# Recognizing the β-strand surface of ApaG

An exposed β-sheet poses an awkward chemical problem. A partner must fit a shallow relief of side chains and compensate any polar group it shields from water. On the bacterial protein ApaG, the site considered here mixes valines, serines and aromatic rings with scattered charges. The binder is an antibody Fv, numbered sequentially along each chain.

Target sequence: MHTTDSQPSARPDTPPDIEVIAVPTFLAQHSDVTQNRFVFAYSITLHNRGHEAARLLERHWIITHADGQTEVVRGPGVVGEQPLLEPGASYTYSSGAVIPTPVGTMHGDYLFVRANGERFTVPIPSFTLSIPRVLH

Starting heavy and light chains: VH: QVHLEESGGGLVKPGGSLRLSCVASGFTIDDYEMSWIRQAPGKGLEWLSYINGRLGLKSNADSMKGRFTISRDNARSSLYLQVHSLRVEDTAVYYCARGEYEQLNWGGPLDHWGQGTLVTVSS VL: QSALTQPPSASGTPGQRVTISCSGSSSNLDIDHIHWYQQLPGTAPKLLIYSNSNRPSGVPDRFSGSRSGTSASLAISGLRSEDEADYYCAAWVVGELQYVFGTGTKVTVL

All structures and effects come from computational assessment of the interface, not from experiment. Each mutant is compared with the parent sequence, meaning the best design so far.

## 1. Heavy 101 and light 51

Arginines in place of heavy Tyr101 and light Ser51 are expected to reduce affinity. In the parent, Tyr101 has no steady contact and Ser51 hydrogen-bonds to target Glu81. Arginine might seem a natural partner for that glutamate, but the mutant has no reliable docking geometry, and the cause is unclear.

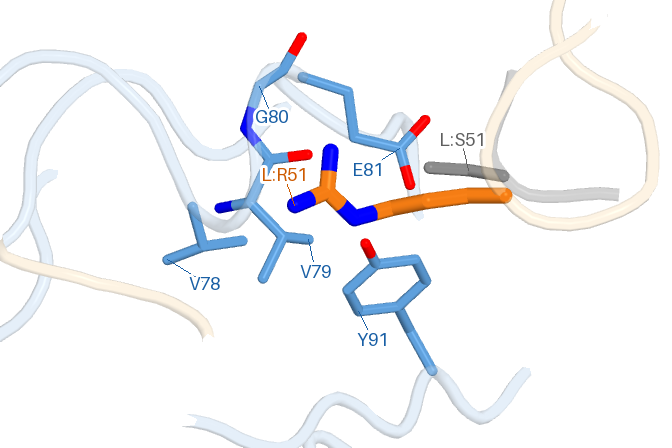
Arginine in place of light Ser51, overlaid on the parent's pose near target Val79, Gly80 and Glu81, with the old side chain gray, the new one orange and the target's residues blue. Throughout, dashed lines are the polar contacts of just the one model drawn; only those that persist from model to model count as bonds in the text.

## 2. Light 94

Phenylalanine in place of light Val94 is expected to enhance affinity greatly. Valine rests against target Ser94 alone, whereas the ring extends over Ser94, Ser95 and Gly96. These small residues probably leave a flat patch that suits an aromatic face, outweighing the loss of a backbone hydrogen bond between heavy Asn105 and target Ser95. This mutant becomes the parent.

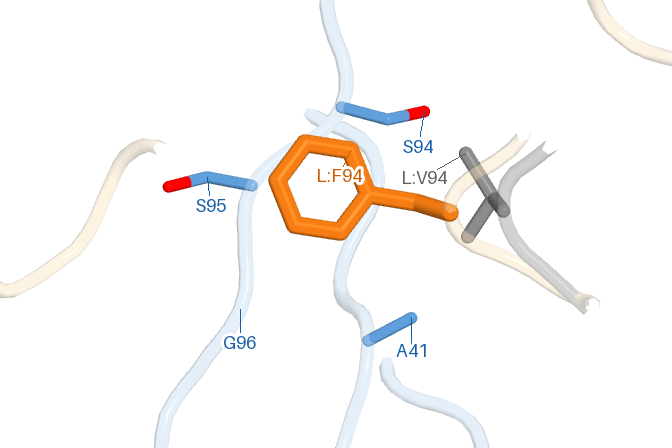
Phenylalanine in place of light Val94, with target Ala41, Ser94, Ser95 and Gly96.

## 3. Heavy 103 and light 94

With methionine in place of heavy Gln103 and proline in place of light Phe94, expected affinity falls sharply. Glutamine hydrogen-bonds to target Glu71 and packs against Val73, while methionine makes no lasting contact. Proline covers only target Ser94. The binder also shifts, and heavy Trp106 trades target Ala97 and Val98 for Ser95. Either change could be responsible.

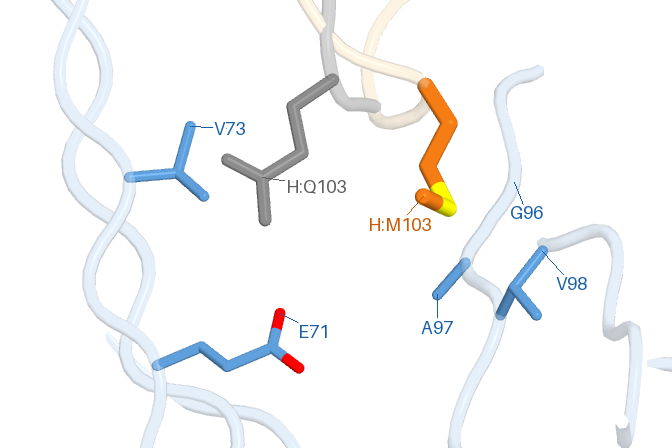
Methionine in place of heavy Gln103, with target Glu71 and Val73.

## 4. Heavy 57 and light 54

Histidine in place of heavy Leu57, with tyrosine in place of light Asn54, is expected to reduce affinity severely. The complex can no longer be modelled with confidence. Leucine makes a hydrophobic contact with target Val39, which a polar imidazole may match poorly. Asn54 only grazes target Gly80, though a bulky replacement could also interfere.

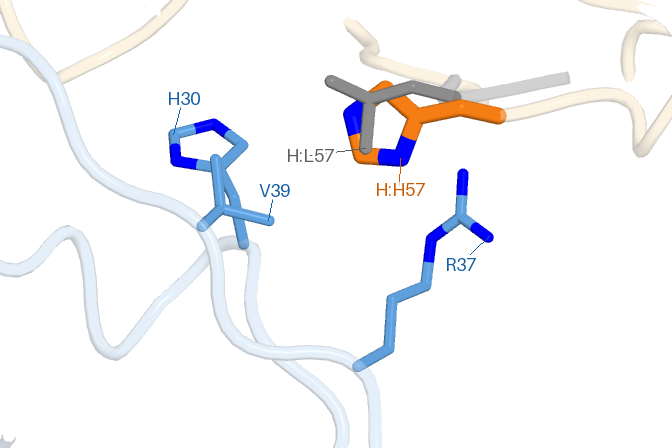
Histidine in place of heavy Leu57, overlaid on the parent's pose near target His30, Arg37 and Val39.

## 5. Light 32 and 97

Histidine in place of light Asp32 and glutamine in place of light Leu97 bring a large expected reduction in affinity. The aspartate lies against target Tyr93 and Ser94, hydrogen-bonding to the serine's side chain and backbone. The leucine rests on target Leu27 and His30. A polar contact and a hydrophobic one are thus disturbed together, and no dependable pose emerges.

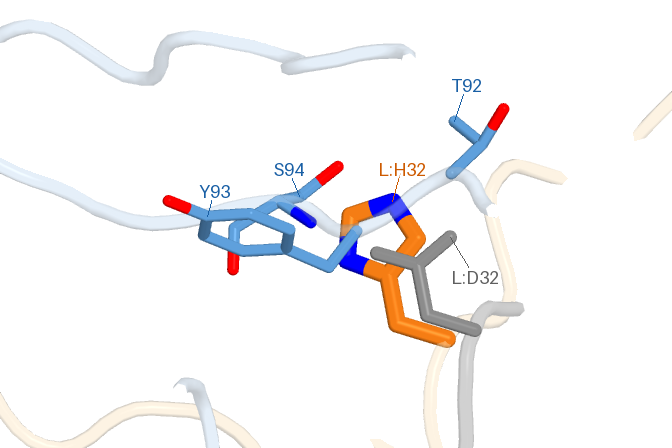
Histidine in place of light Asp32, overlaid on the parent's pose near target Thr92, Tyr93 and Ser94.

## 6. Light 33 and 97

Phenylalanine in place of light His33, together with asparagine in place of light Leu97, is expected to reduce affinity markedly. His33 touches target Val79 and Glu81 and hydrogen-bonds to Tyr91, a bond that a phenyl ring cannot form. Asparagine offers target Leu27 less nonpolar surface than leucine does. Both may matter, but the mutant's placement is too uncertain to tell.

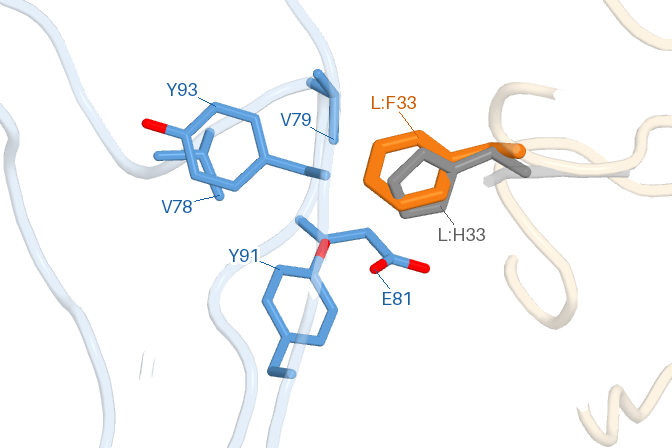
Phenylalanine in place of light His33, overlaid on the parent's pose near target Val79, Glu81 and Tyr91.

## 7. Heavy 104 and 106

For tryptophan in place of heavy Leu104 and tyrosine in place of heavy Trp106, the expected loss of affinity is large. Leu104 sits among target Trp61, Ile63, Val73 and Ala97, with its backbone bonded to Ser95 and Gly96. Trp106 spans target Val39, Gly96, Ala97 and Val98. Reshaping both side chains may spoil this close fit, and no convincing complex results.

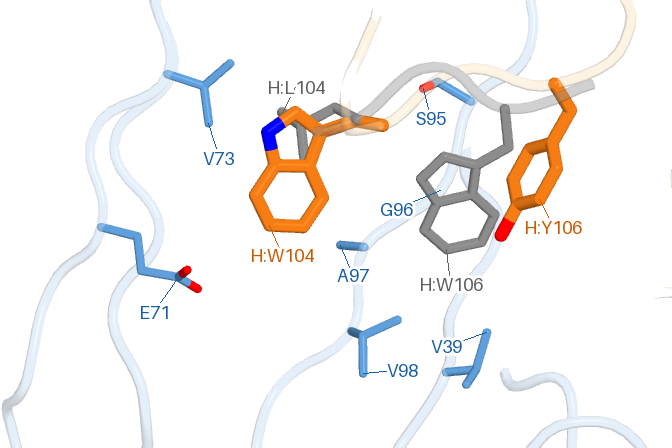
Tryptophan in place of heavy Leu104 and tyrosine in place of heavy Trp106, with target Val39, Val73 and Ser95 through Val98.

## 8. Heavy 106 and light 33

Tyrosine in place of heavy Trp106, combined with phenylalanine in place of light His33, is expected to reduce affinity substantially. The binding geometry is again unresolved. Tyrosine has less ring surface to lay over target Val39 and Val98, and phenylalanine lacks the nitrogen needed to bond to target Tyr91. Neither change is tried alone, so the responsibility cannot be divided.

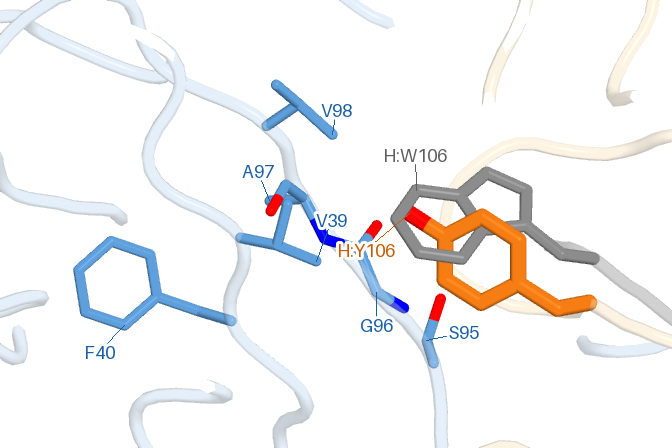
Tyrosine in place of heavy Trp106, overlaid on the parent's pose near target Val39, Gly96, Ala97 and Val98.

## 9. Light 94 and 95

Glutamate in place of light Phe94 and asparagine in place of light Gly95 lower the expected affinity steeply. The ring covering target Ser94 through Gly96 gives way to a carboxylate, which would be costly to bury on that uncharged patch. The glycine merely brushes target Leu27. Losing the ring is a plausible cause, though the mutant yields no trustworthy structure to inspect.

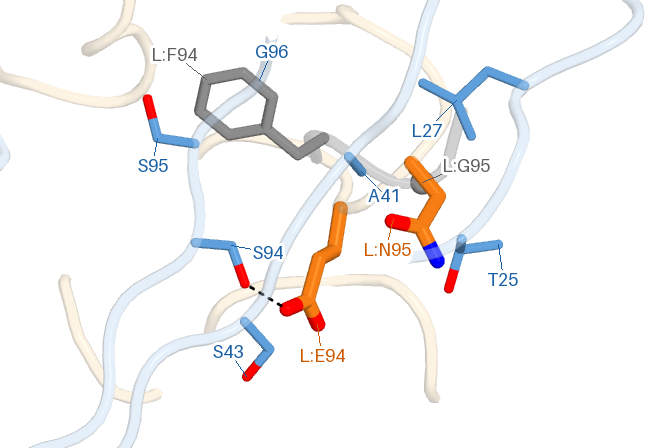
Glutamate in place of light Phe94 and asparagine in place of light Gly95, with target Leu27, Ser94, Ser95 and Gly96.

## 10. Light 32

Serine in place of light Asp32 is expected to reduce affinity greatly. This change alone leaves the binder without a well-defined position. Serine is shorter and uncharged, and probably cannot reproduce the carboxylate's hydrogen bonds to target Ser94, which appear important in this parent.

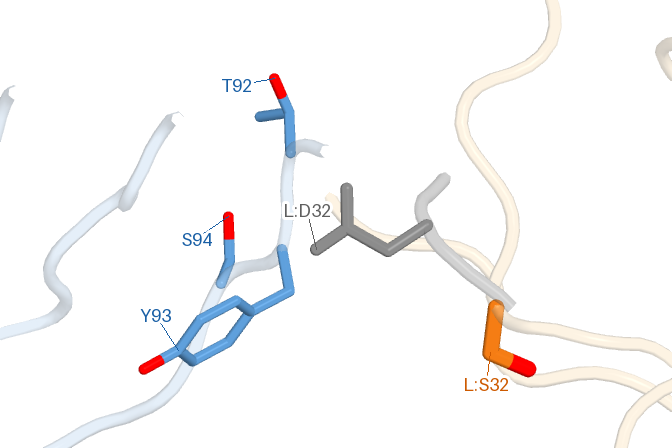
Serine in place of light Asp32, with target Thr92, Tyr93 and Ser94.

## 11. Heavy 104 and light 95

Aspartate in place of heavy Leu104 and tyrosine in place of light Gly95 are expected to enhance affinity. Aspartate gives up packing with target Trp61, Ile63 and Ala97 but forms a salt bridge with Arg59, while keeping the Val73 contact and the backbone bonds to Ser95 and Gly96. Tyrosine reaches target Thr25 and Ala41, which glycine cannot. Heavy Leu55 loses a backbone bond to target Arg37. Either the charge pairing or the added ring could supply the gain, and both pass into the new parent.

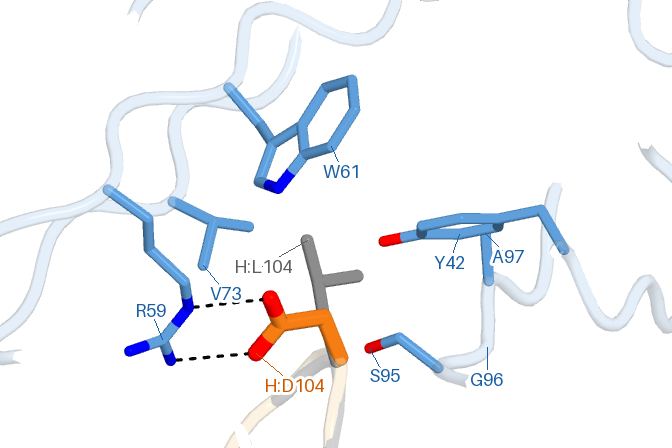
Aspartate in place of heavy Leu104, with target Arg59, Trp61, Val73, Ser95 and Gly96.

## 12. Light 97

A reduction in affinity is expected for threonine in place of light Leu97. Threonine stays against target His30 and adds a hydrogen bond to it, but loses Leu27. The new bond apparently fails to repay the lost hydrophobic contact, a reading consistent with the earlier glutamine and asparagine mutants.

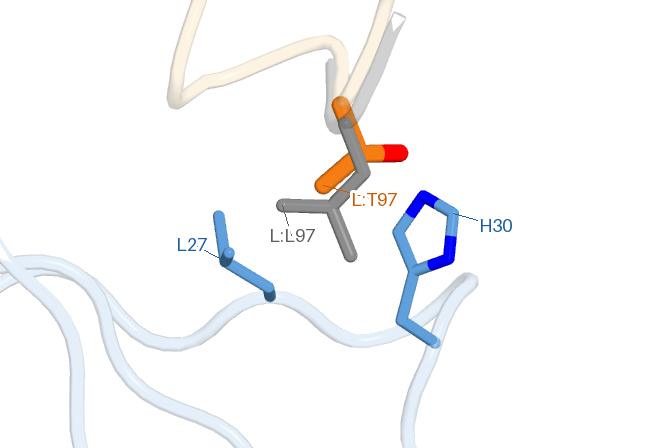
Threonine in place of light Leu97, with target Leu27 and His30.

## 13. Light 51 and 95

Asparagine in place of light Ser51, with threonine in place of light Tyr95, is expected to reduce affinity. Both residues at 51 only skim the target loop around Gly80. Threonine leaves target Thr25 and Ala41 uncovered, which seems the likelier cause. Elsewhere, heavy Leu55 and Leu57 gain packing, but heavy Asp104 loses target Val73 and its bond to Gly96, and heavy Asn105 loses Val79.

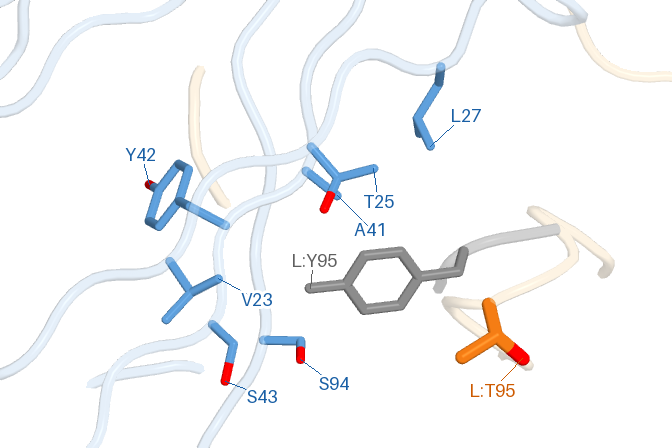
Threonine in place of light Tyr95, with target Thr25, Ala41 and Ser43.

## 14. Heavy 56 and light 51

Phenylalanine in place of heavy Gly56 and asparagine in place of light Ser51 should, by prediction, enhance affinity. Where glycine scarcely meets target Arg37, phenylalanine packs against it and bonds to it through the backbone. Asparagine replaces serine's glancing contacts with a hydrogen bond to the backbone of target Val79 and packing against Glu81. It makes neither contact in the previous mutant, so its role seems to depend on context. The pair is carried forward, with the credit unassigned.

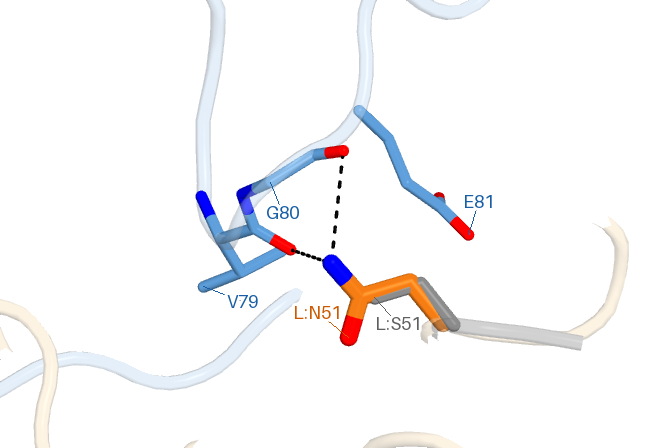
Asparagine in place of light Ser51, with target Val79, Gly80 and Glu81.

## 15. Heavy 104 and 106

With leucines in place of heavy Asp104 and heavy Trp106, affinity is expected to drop drastically. No credible pose remains. The first change removes the charge that pairs with target Arg59, and the second removes the indole lying over target Val39 and Gly96 through Val98. Earlier parents dock with leucine at 104, so suspicion falls mainly on the missing tryptophan.

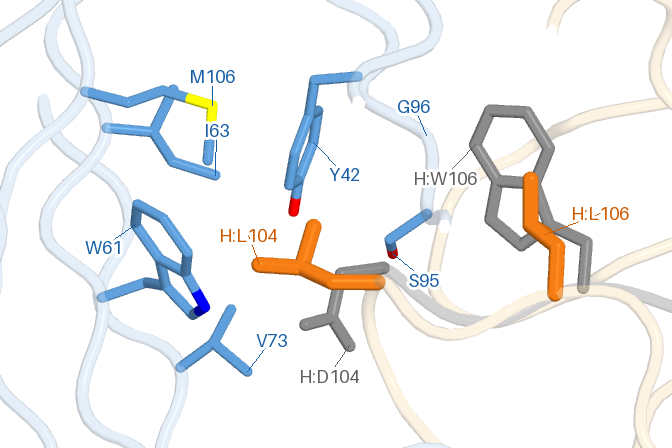
Leucines in place of heavy Asp104 and Trp106, with target Trp61, Val73, Ser95 and Gly96.

## 16. Heavy 104 and light 32

Tyrosine in place of heavy Asp104 and alanine in place of light Asp32 are expected to reduce affinity considerably. Tyrosine packs against target Ile63, Val73 and Ala97, hydrogen-bonds to Glu71 and keeps the backbone bond to Ser95. However, the Arg59 salt bridge and the Gly96 bond disappear, and heavy Gln103 leaves Val73. Alanine makes no steady contact, but Asp32 only grazes the target in this parent. The losses around 104 may therefore matter more.

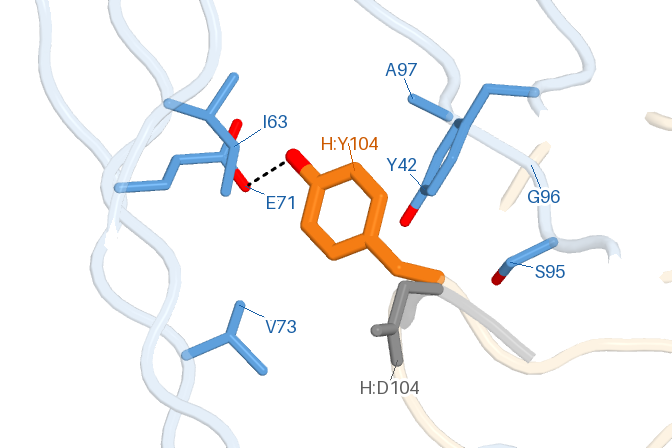
Tyrosine in place of heavy Asp104, with target Ile63, Glu71, Val73 and Ala97.

## What the site asks of a binder

Mutant 14 is the best design overall, with a confidently modelled interface and far higher expected affinity than the start. It carries heavy Phe56 and Asp104 and light Asn51, Phe94 and Tyr95.

Final sequence: VH: QVHLEESGGGLVKPGGSLRLSCVASGFTIDDYEMSWIRQAPGKGLEWLSYINGRLFLKSNADSMKGRFTISRDNARSSLYLQVHSLRVEDTAVYYCARGEYEQDNWGGPLDHWGQGTLVTVSS VL: QSALTQPPSASGTPGQRVTISCSGSSSNLDIDHIHWYQQLPGTAPKLLIYNNSNRPSGVPDRFSGSRSGTSASLAISGLRSEDEADYYCAAWVFYELQYVFGTGTKVTVL

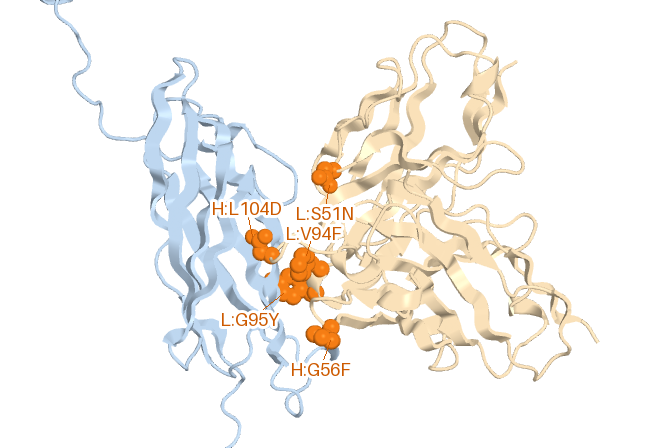
The final complex, with the target pale blue, the binder pale orange and the side chains that differ from the start as orange spheres.

The predictions favor aromatic rings over the target's small and nonpolar strand residues. The clearest case is light Phe94 on target Ser94 through Gly96. Evidence from paired changes also supports heavy Trp106 over target Val39 and Gly96 through Val98, light Tyr95 over Thr25 and Ala41, and heavy Phe56 beside Arg37. Leucine is preferred at light 97, by target His30, and is retained at heavy 57, on the target's valines.

Polar groups fare well where they have a specific partner. Heavy Glu102 and Asp104 pair with target Arg59, the backbone of Asp104 bonds to target Ser95 and Gly96, heavy Gln103 bonds to target Glu71, and light Asn51 and His33 meet the target's Val79 to Glu81 loop. Light Asp32 is best kept, although its contacts fade in later parents.

The predictions disfavor shrinking the aromatic side chains, making light 97 polar, and giving up the contacts of heavy Asp104 for bulk. On this surface, a new hydrogen bond does not necessarily compensate for the packing it displaces.